# Substitutions in a minibinder against a Priestia DUF3231 family protein

The target was a DUF3231 family protein from Priestia.

Target sequence: MIEHYHYVTDVFGKQRPINIIESGHAYFNLNKTFIAKAMILGFSQVSKNQNVRALLEKSLQVKNKHIDVFSSLLTKDNLHLPKSCETEVTNSNIAPFSDRLMLLQTGFFFGIAVTYYNATLIASMRADISAHCEKAALDSLWIYSRIGKDMIDNQWMEKPPQADDRKRLDD

Starting binder sequence: MTLPEEVQILADGVAERTDDEEVIAQARDIARRAAESGDPAEQFELLLDMAALMDDNLDDDTVAEIFALLQEARR

A model of the two together, with the target as the first chain:
Amino acid sequence: MIEHYHYVTDVFGKQRPINIIESGHAYFNLNKTFIAKAMILGFSQVSKNQNVRALLEKSLQVKNKHIDVFSSLLTKDNLHLPKSCETEVTNSNIAPFSDRLMLLQTGFFFGIAVTYYNATLIASMRADISAHCEKAALDSLWIYSRIGKDMIDNQWMEKPPQADDRKRLDD
Amino acid sequence: MTLPEEVQILADGVAERTDDEEVIAQARDIARRAAESGDPAEQFELLLDMAALMDDNLDDDTVAEIFALLQEARR
Repeated sequence: MIEHYHYVTDVFGKQRPINIIESGHAYFNLNKTFIAKAMILGFSQVSKNQNVRALLEKSLQVKNKHIDVFSSLLTKDNLHLPKSCETEVTNSNIAPFSDRLMLLQTGFFFGIAVTYYNATLIASMRADISAHCEKAALDSLWIYSRIGKDMIDNQWMEKPPQADDRKRLDD
Repeated sequence: MTLPEEVQILADGVAERTDDEEVIAQARDIARRAAESGDPAEQFELLLDMAALMDDNLDDDTVAEIFALLQEARR
């Protein structure tokens, strides 16, 4: 029945209403996530490489999960959501960017998401919000890591510029 | 707290919150591999694999509960 989940579903108990710091983070993180989702949706429509498309589709699944989580935080306390952007994606099937650039930009969306989920984690005083933020940051790192591996496998990862060895310059 | 210890806490949380023996076995295998690894990069990849296993098999509220237990264990 539902008895085996009694302790699990009650771990957080009754939560106080979301405060202005937490709701501000949730609102602006959600807005950034809607923008990233719309961009990644556009990329997935035009990507030709099968592995890149699979990563873009997984990226959308992760963004959808985070949208559900943070939308629920706001709607549970009857707060307004930011407007989603996905209807602004055109029906074009002509890629304006290479698969490499689209995947790189997707990686940056998840990299920046790690930073704002951790910022929300630190600012939050509710255990459920902190837990969701940590998980969302790990989800974002997972995608970031998989994109990095795909970039390396396609030989799209450039070697970073190296600083000059100053000791050898003094020789 | 070490990263393998964190992965073990997550695996224990998974094992307590599902009856799917294959999922439990996978969670325990990931935790064992993290505990046996001396490589922090490999340990971190195993943490990510655990988080993905949780996503694939548990709902968001259950996953959040397990992470709350991890956060409490760090204190």

All structures and outcomes here were computed predictions; none was measured at the bench.

## Step 1: R74E

With R74E, the design was expected to be a much weaker binder than the starting sequence, which served as the first template. R74, on binder helix 4, had formed a salt bridge with target E134. The variant could not be placed on the target with confidence, plausibly because reversing the charge turned that attraction into repulsion.

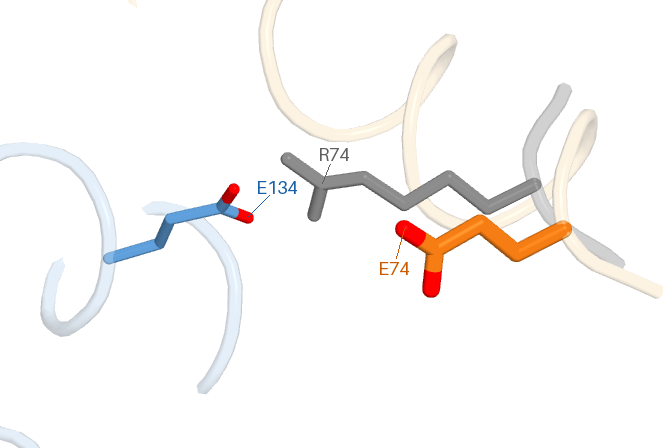
R74E beside target E134, with the old side chain in gray, the new one in orange and the target in blue. In every panel, a dashed line is a polar contact in that particular model; the text follows the consensus of the predictions, so the two can differ.

## Step 2: A64H

A64H was far inferior to the template by the score. The small alanine on binder helix 4 had rested against target F12 and H132. Histidine gave no reliable binding arrangement, which suggested that its ring was too large or too polar for this spot.

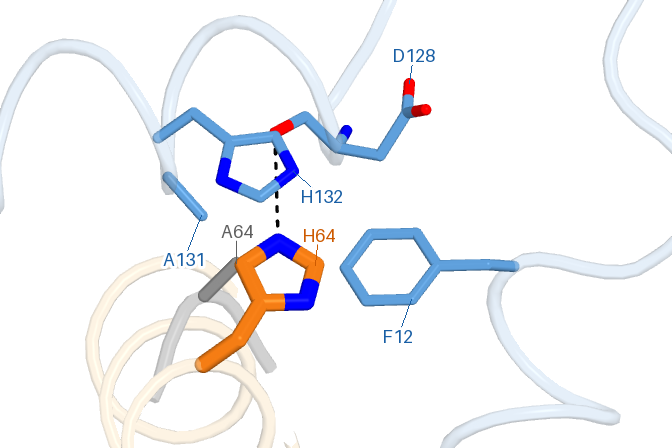
A64H near target F12, D128, A131 and H132.

## Step 3: A64L

Leucine at the same position, A64L, was also expected to give a much weaker binder. Again the placement was uncertain. Since a purely hydrophobic side chain fared as poorly as a polar ring, limited room beside target F12 and H132 seemed the likelier cause. The template kept A64.

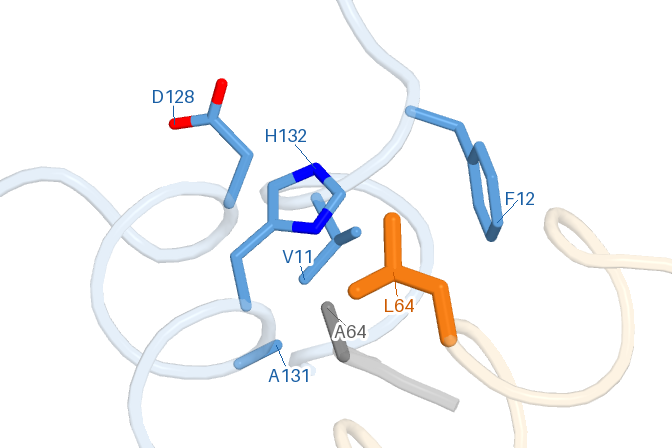
A64L among target V11, F12, D128, A131 and H132.

## Step 4: D60N

D60N was far superior by the score and became the template. On binder helix 4, D60 had lain against target K65 and V69. N60 kept the V69 contact and formed a hydrogen bond to the backbone of K65. Asparagine is close to aspartate in size, but its neutral amide can donate a hydrogen bond, which may explain the gain.

Elsewhere, binder D49 gained a hydrogen bond to target W142, binder A51 reached target L138, and binder D55 added a backbone hydrogen bond with target K65.

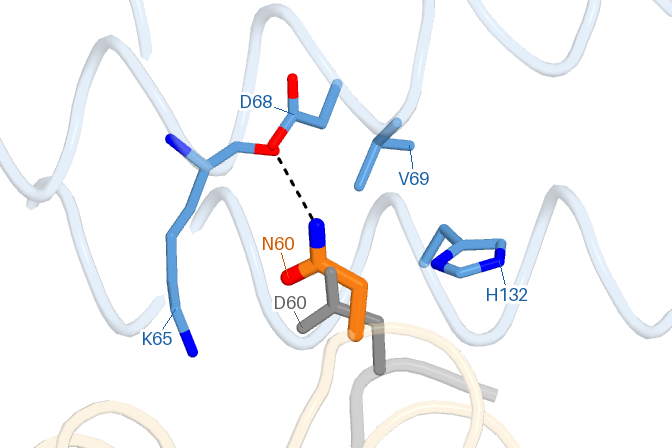
D60N with target K65, D68, V69 and H132.

## Step 5: A52Y

Made on the N60 template, A52Y was expected to be a much weaker binder and was dropped. A52, on binder helix 3, had touched target W142. Tyrosine kept that contact and reached target K58, but the salt bridge between that lysine and binder D56 disappeared. The rigid ring may have disrupted a pairing worth more than the added packing.

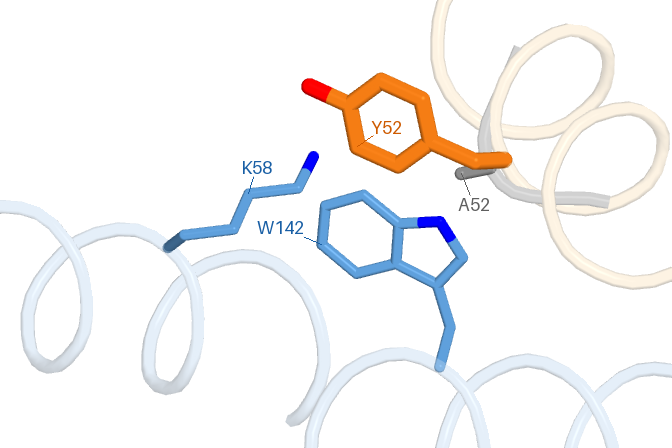
A52Y next to target K58 and W142.

## Step 6: A51Y

By the score, A51Y was far inferior to the template. The alanine on binder helix 3 had fitted against target K135 and L138; tyrosine met only L138, and the binder shifted. Binder D61 picked up interactions with target K76 and H132, while binder F44, E45 and L47 lost their contacts with target L141, S145 and L138, respectively. The bulky ring probably kept helix 3 from seating closely.

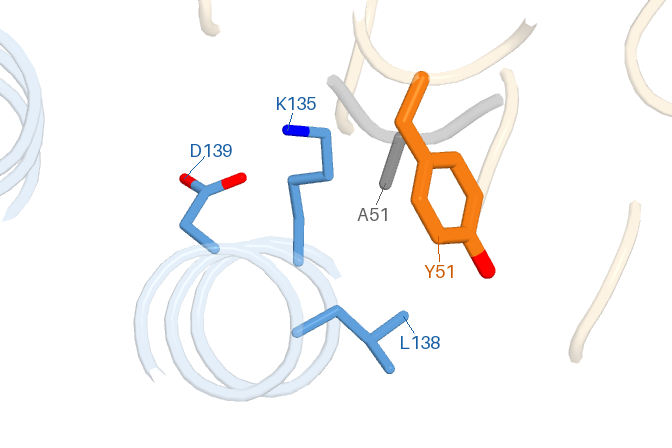
A51Y facing target K135, L138 and D139.

## Step 7: D56W

The D56W variant was expected to be a much weaker binder. D56, on binder helix 3, had made a salt bridge with target K58, which tryptophan only grazed. Binder F44 and L48 also came away from target L141, and binder E45 lost its hydrogen bond to target S145. Trading the charge for a large ring appeared to loosen the helix well beyond the substituted site.

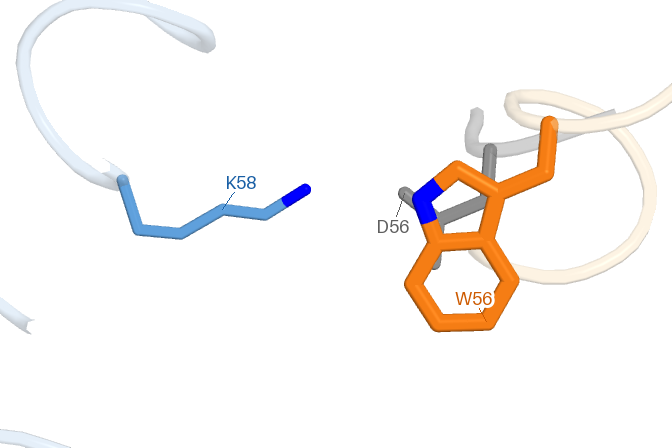
D56W alongside target K58.

## Step 8: Q71N

Q71N was inferior by the score and was not kept. On binder helix 4, Q71 had lain against target S130 and hydrogen-bonded to both its backbone and target E134. Asparagine retained only the E134 bond, and the bond from binder E45 to target S145 was lost too. Shorter by one methylene, the amide apparently could not span both partners.

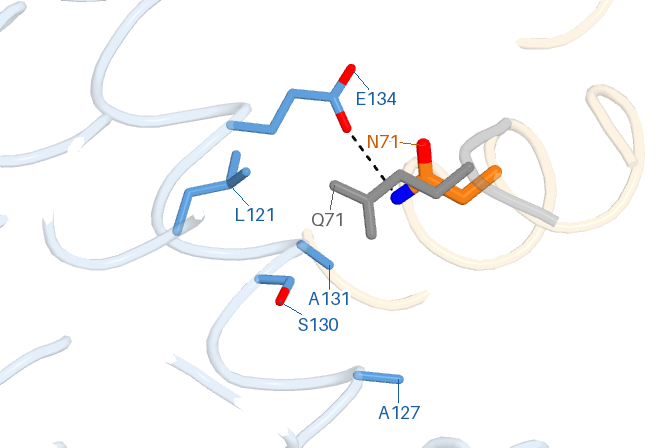
Q71N near target L121, A127, S130, A131 and E134.

## Step 9: L48I

L48I was about level with the template by the score, so leucine stayed. L48, on binder helix 3, had covered target L138, L141 and W142; isoleucine no longer reached L141. The binder shifted, gaining a hydrogen bond from its D61 to target H132, while binder E45 let go of target S145 and K149, and binder D49 of target W142. The contacts did not explain why these losses cost so little.

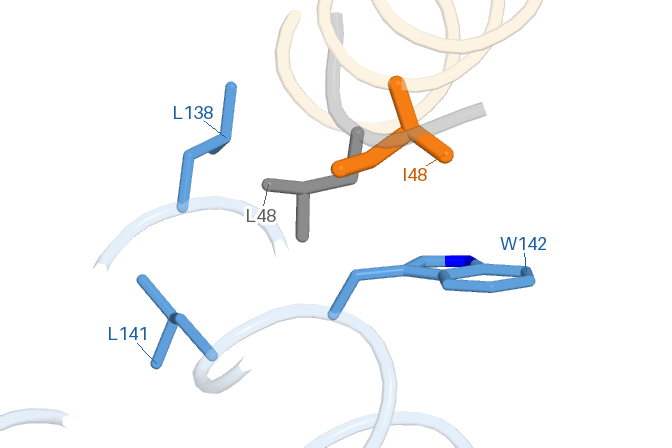
L48I against target L138, L141 and W142.

## Step 10: R74Q

R74Q was expected to make a much weaker binder. The salt bridge from binder R74 to target E134 gave way to a faint contact. Because a neutral side chain suffered here, as the acidic one had in step 1, the arginine's positive charge and reach seemed valuable in themselves.

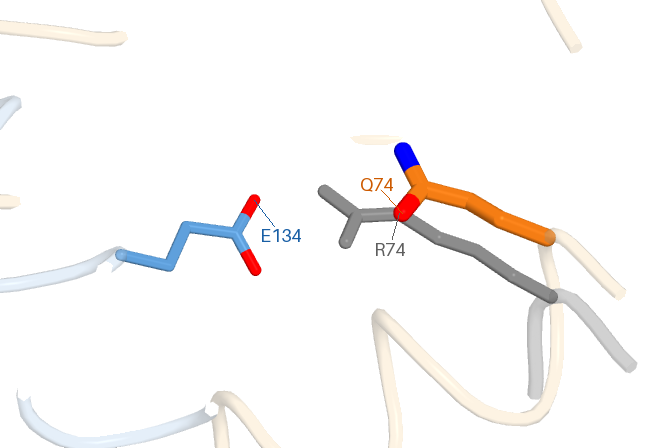
R74Q opposite target E134.

## Step 11: D61N

The score left D61N roughly tied with the template, and it was not adopted. Both aspartate and asparagine at this position on binder helix 4 only brushed target F12 and H132, although binder N60 gained packing against target K65. The exchange that had mattered at position 60 did little here, presumably because this side chain was so loosely engaged.

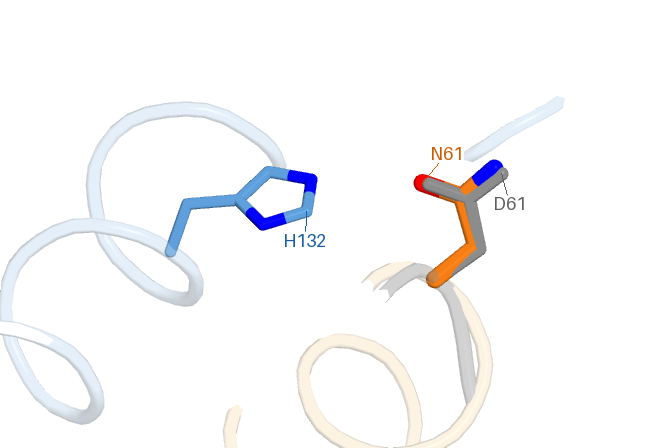
D61N close to target H132.

## Step 12: F67I

F67I was expected to be a stronger binder and joined D60N in the template. F67, on binder helix 4, had contacted target A131, E134, K135 and L138. Isoleucine kept all but L138, and binder M54 came to rest against target K135. A more compact hydrophobic side chain may have let the neighboring residues settle around that lysine.

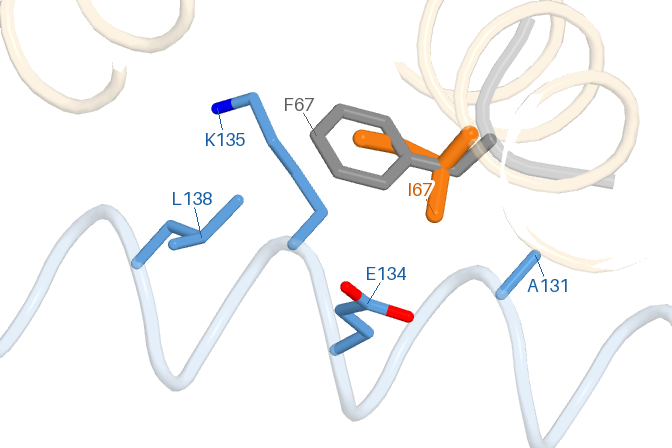
F67I amid target A131, E134, K135 and L138.

## Step 13: Q71W

Against the updated template, Q71W was far inferior by the score. Tryptophan spread over target Y7, A127, S130, A131 and E134 and still hydrogen-bonded to E134, but lacked glutamine's bond to the S130 backbone. Binder A68 also parted from target F12, and binder E45 from target S145. Together with Q71N, this suggested that glutamine's particular hydrogen bonds mattered more than the area covered.

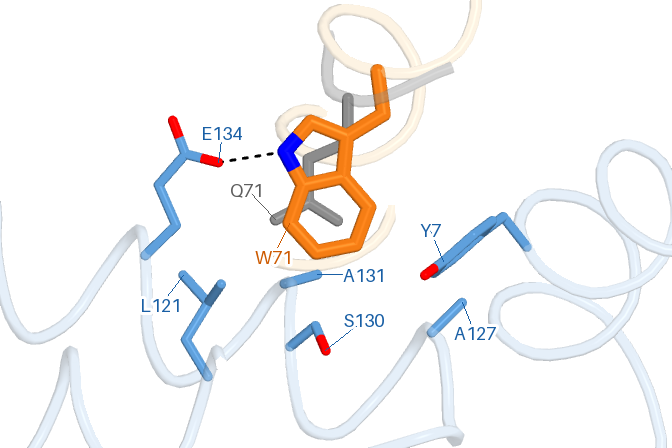
Q71W with target Y7, L121, A127, S130, A131 and E134.

## Step 14: I67S

With I67S, the design was expected to be a much weaker binder. Binder I67 had nestled against target A131, E134 and K135, whereas the serine variant yielded no trustworthy complex. Glutamate and lysine offer nonpolar stems beneath their charged tips, and serine was probably too small and polar to cover them. I67 was retained.

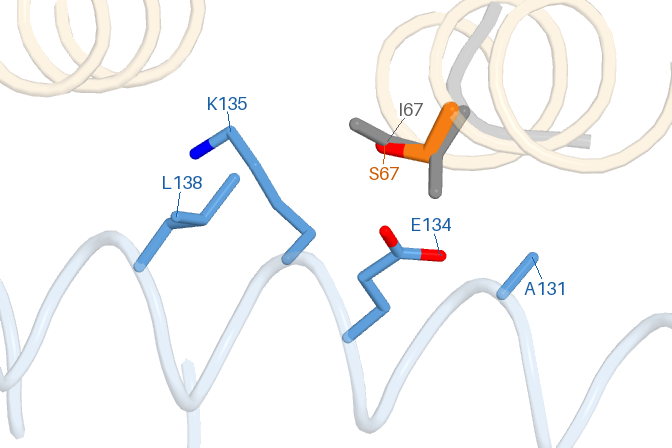
I67S by target A131, E134, K135 and L138.

## Step 15: D49F

D49F came out far inferior by the score and was set aside. D49, on binder helix 3, had hydrogen-bonded to target W142. Phenylalanine cannot replace a carboxylate as an acceptor for the indole NH, but without a dependable model of the complex, that loss could not be separated from the effect of added bulk.

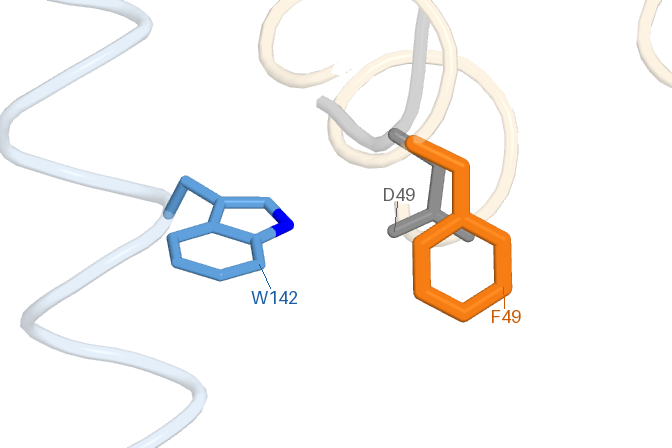
D49F near target W142, with the variant overlaid on the template's pose.

## Step 16: A52M

A52M was superior by the score and was carried forward with D60N and F67I. Where binder A52 had touched only target W142, methionine also reached target K58, V62 and D139. Unlike tyrosine in step 5, it left the salt bridge from binder D56 to target K58 intact. Its flexible, unbranched chain probably filled the space without disturbing its neighbors.

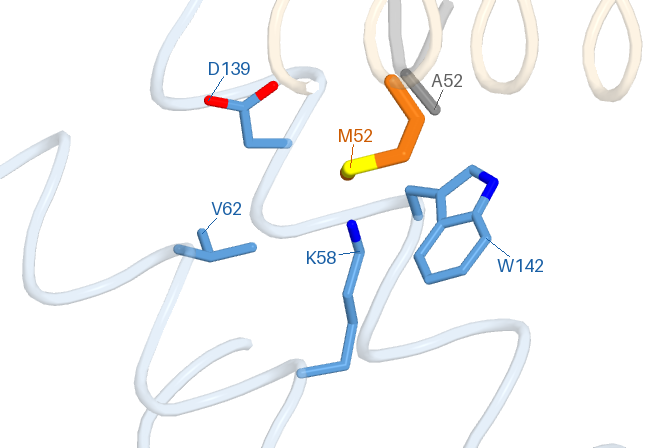
A52M among target K58, V62, D139 and W142.

## Step 17: M52I

M52I was expected to bind about as well as the template, which kept methionine. Isoleucine held on to target D139 and W142 but not K58 or V62. Those farther contacts therefore seemed dispensable, and the advantage over alanine may have come from filling the space beside D139 and W142.

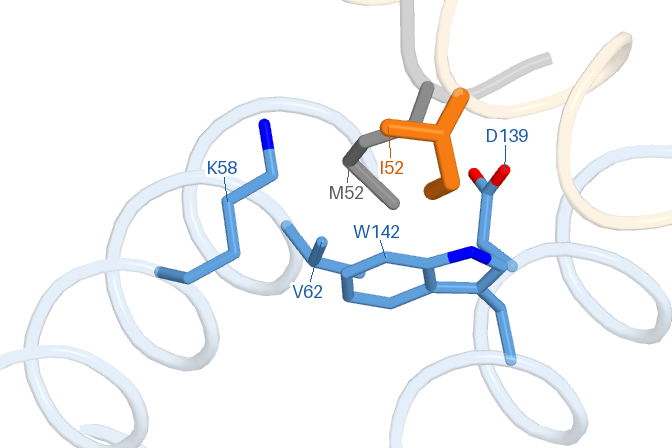
M52I with target K58, V62, D139 and W142.

## The final design

The best design carried A52M+D60N+F67I. It was expected to be a much stronger binder than the starting sequence, and its interface was predicted with confidence.

Final binder sequence: MTLPEEVQILADGVAERTDDEEVIAQARDIARRAAESGDPAEQFELLLDMAMLMDDNLDNDTVAEIIALLQEARR

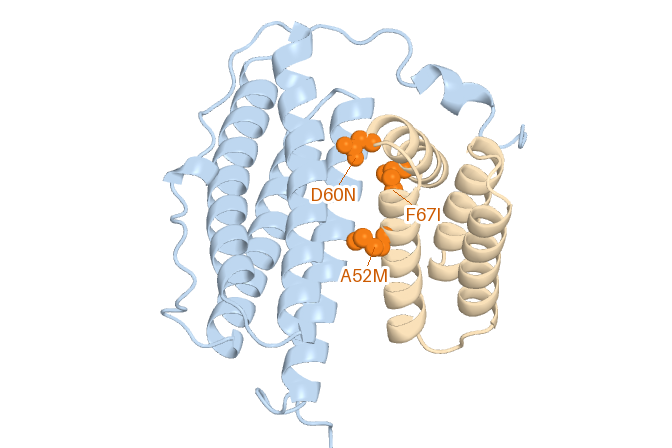
The final complex, with the target in pale blue, the binder in pale orange and the side chains of A52M+D60N+F67I as orange spheres.

## What this target wants from a binder

The predictions favored an interface carried by binder helices 3 and 4, with closely fitted nonpolar side chains among specific polar contacts. On helix 3, F44 and L48 covered the target's L138, L141 and W142 patch, and isoleucine was tolerated at 48. Position 52 did best with a medium-sized hydrophobic residue, methionine or isoleucine. On helix 4, position 67 favored isoleucine over phenylalanine, and strongly over serine, against target A131, E134 and K135. Alanine suited the apparently tight spots at binder positions 51, facing target K135 and L138, and 64, facing target F12 and H132.

Among polar residues, the predictions favored amides that reached the target backbone: binder N60 to target K65, and binder Q71 to target S130, with a further bond to E134. They also favored aspartate at binder 49 for target W142, aspartate at binder 56 for target K58, and arginine at binder 74 for target E134.

The changes to avoid, as modelled, were enlarging A64, shortening Q71, making position 67 small and polar, and removing or reversing the charge of R74. Every aromatic side chain introduced, at binder positions 49, 51, 52, 56, 64 and 71, was strongly disfavored, even where it touched more of the target.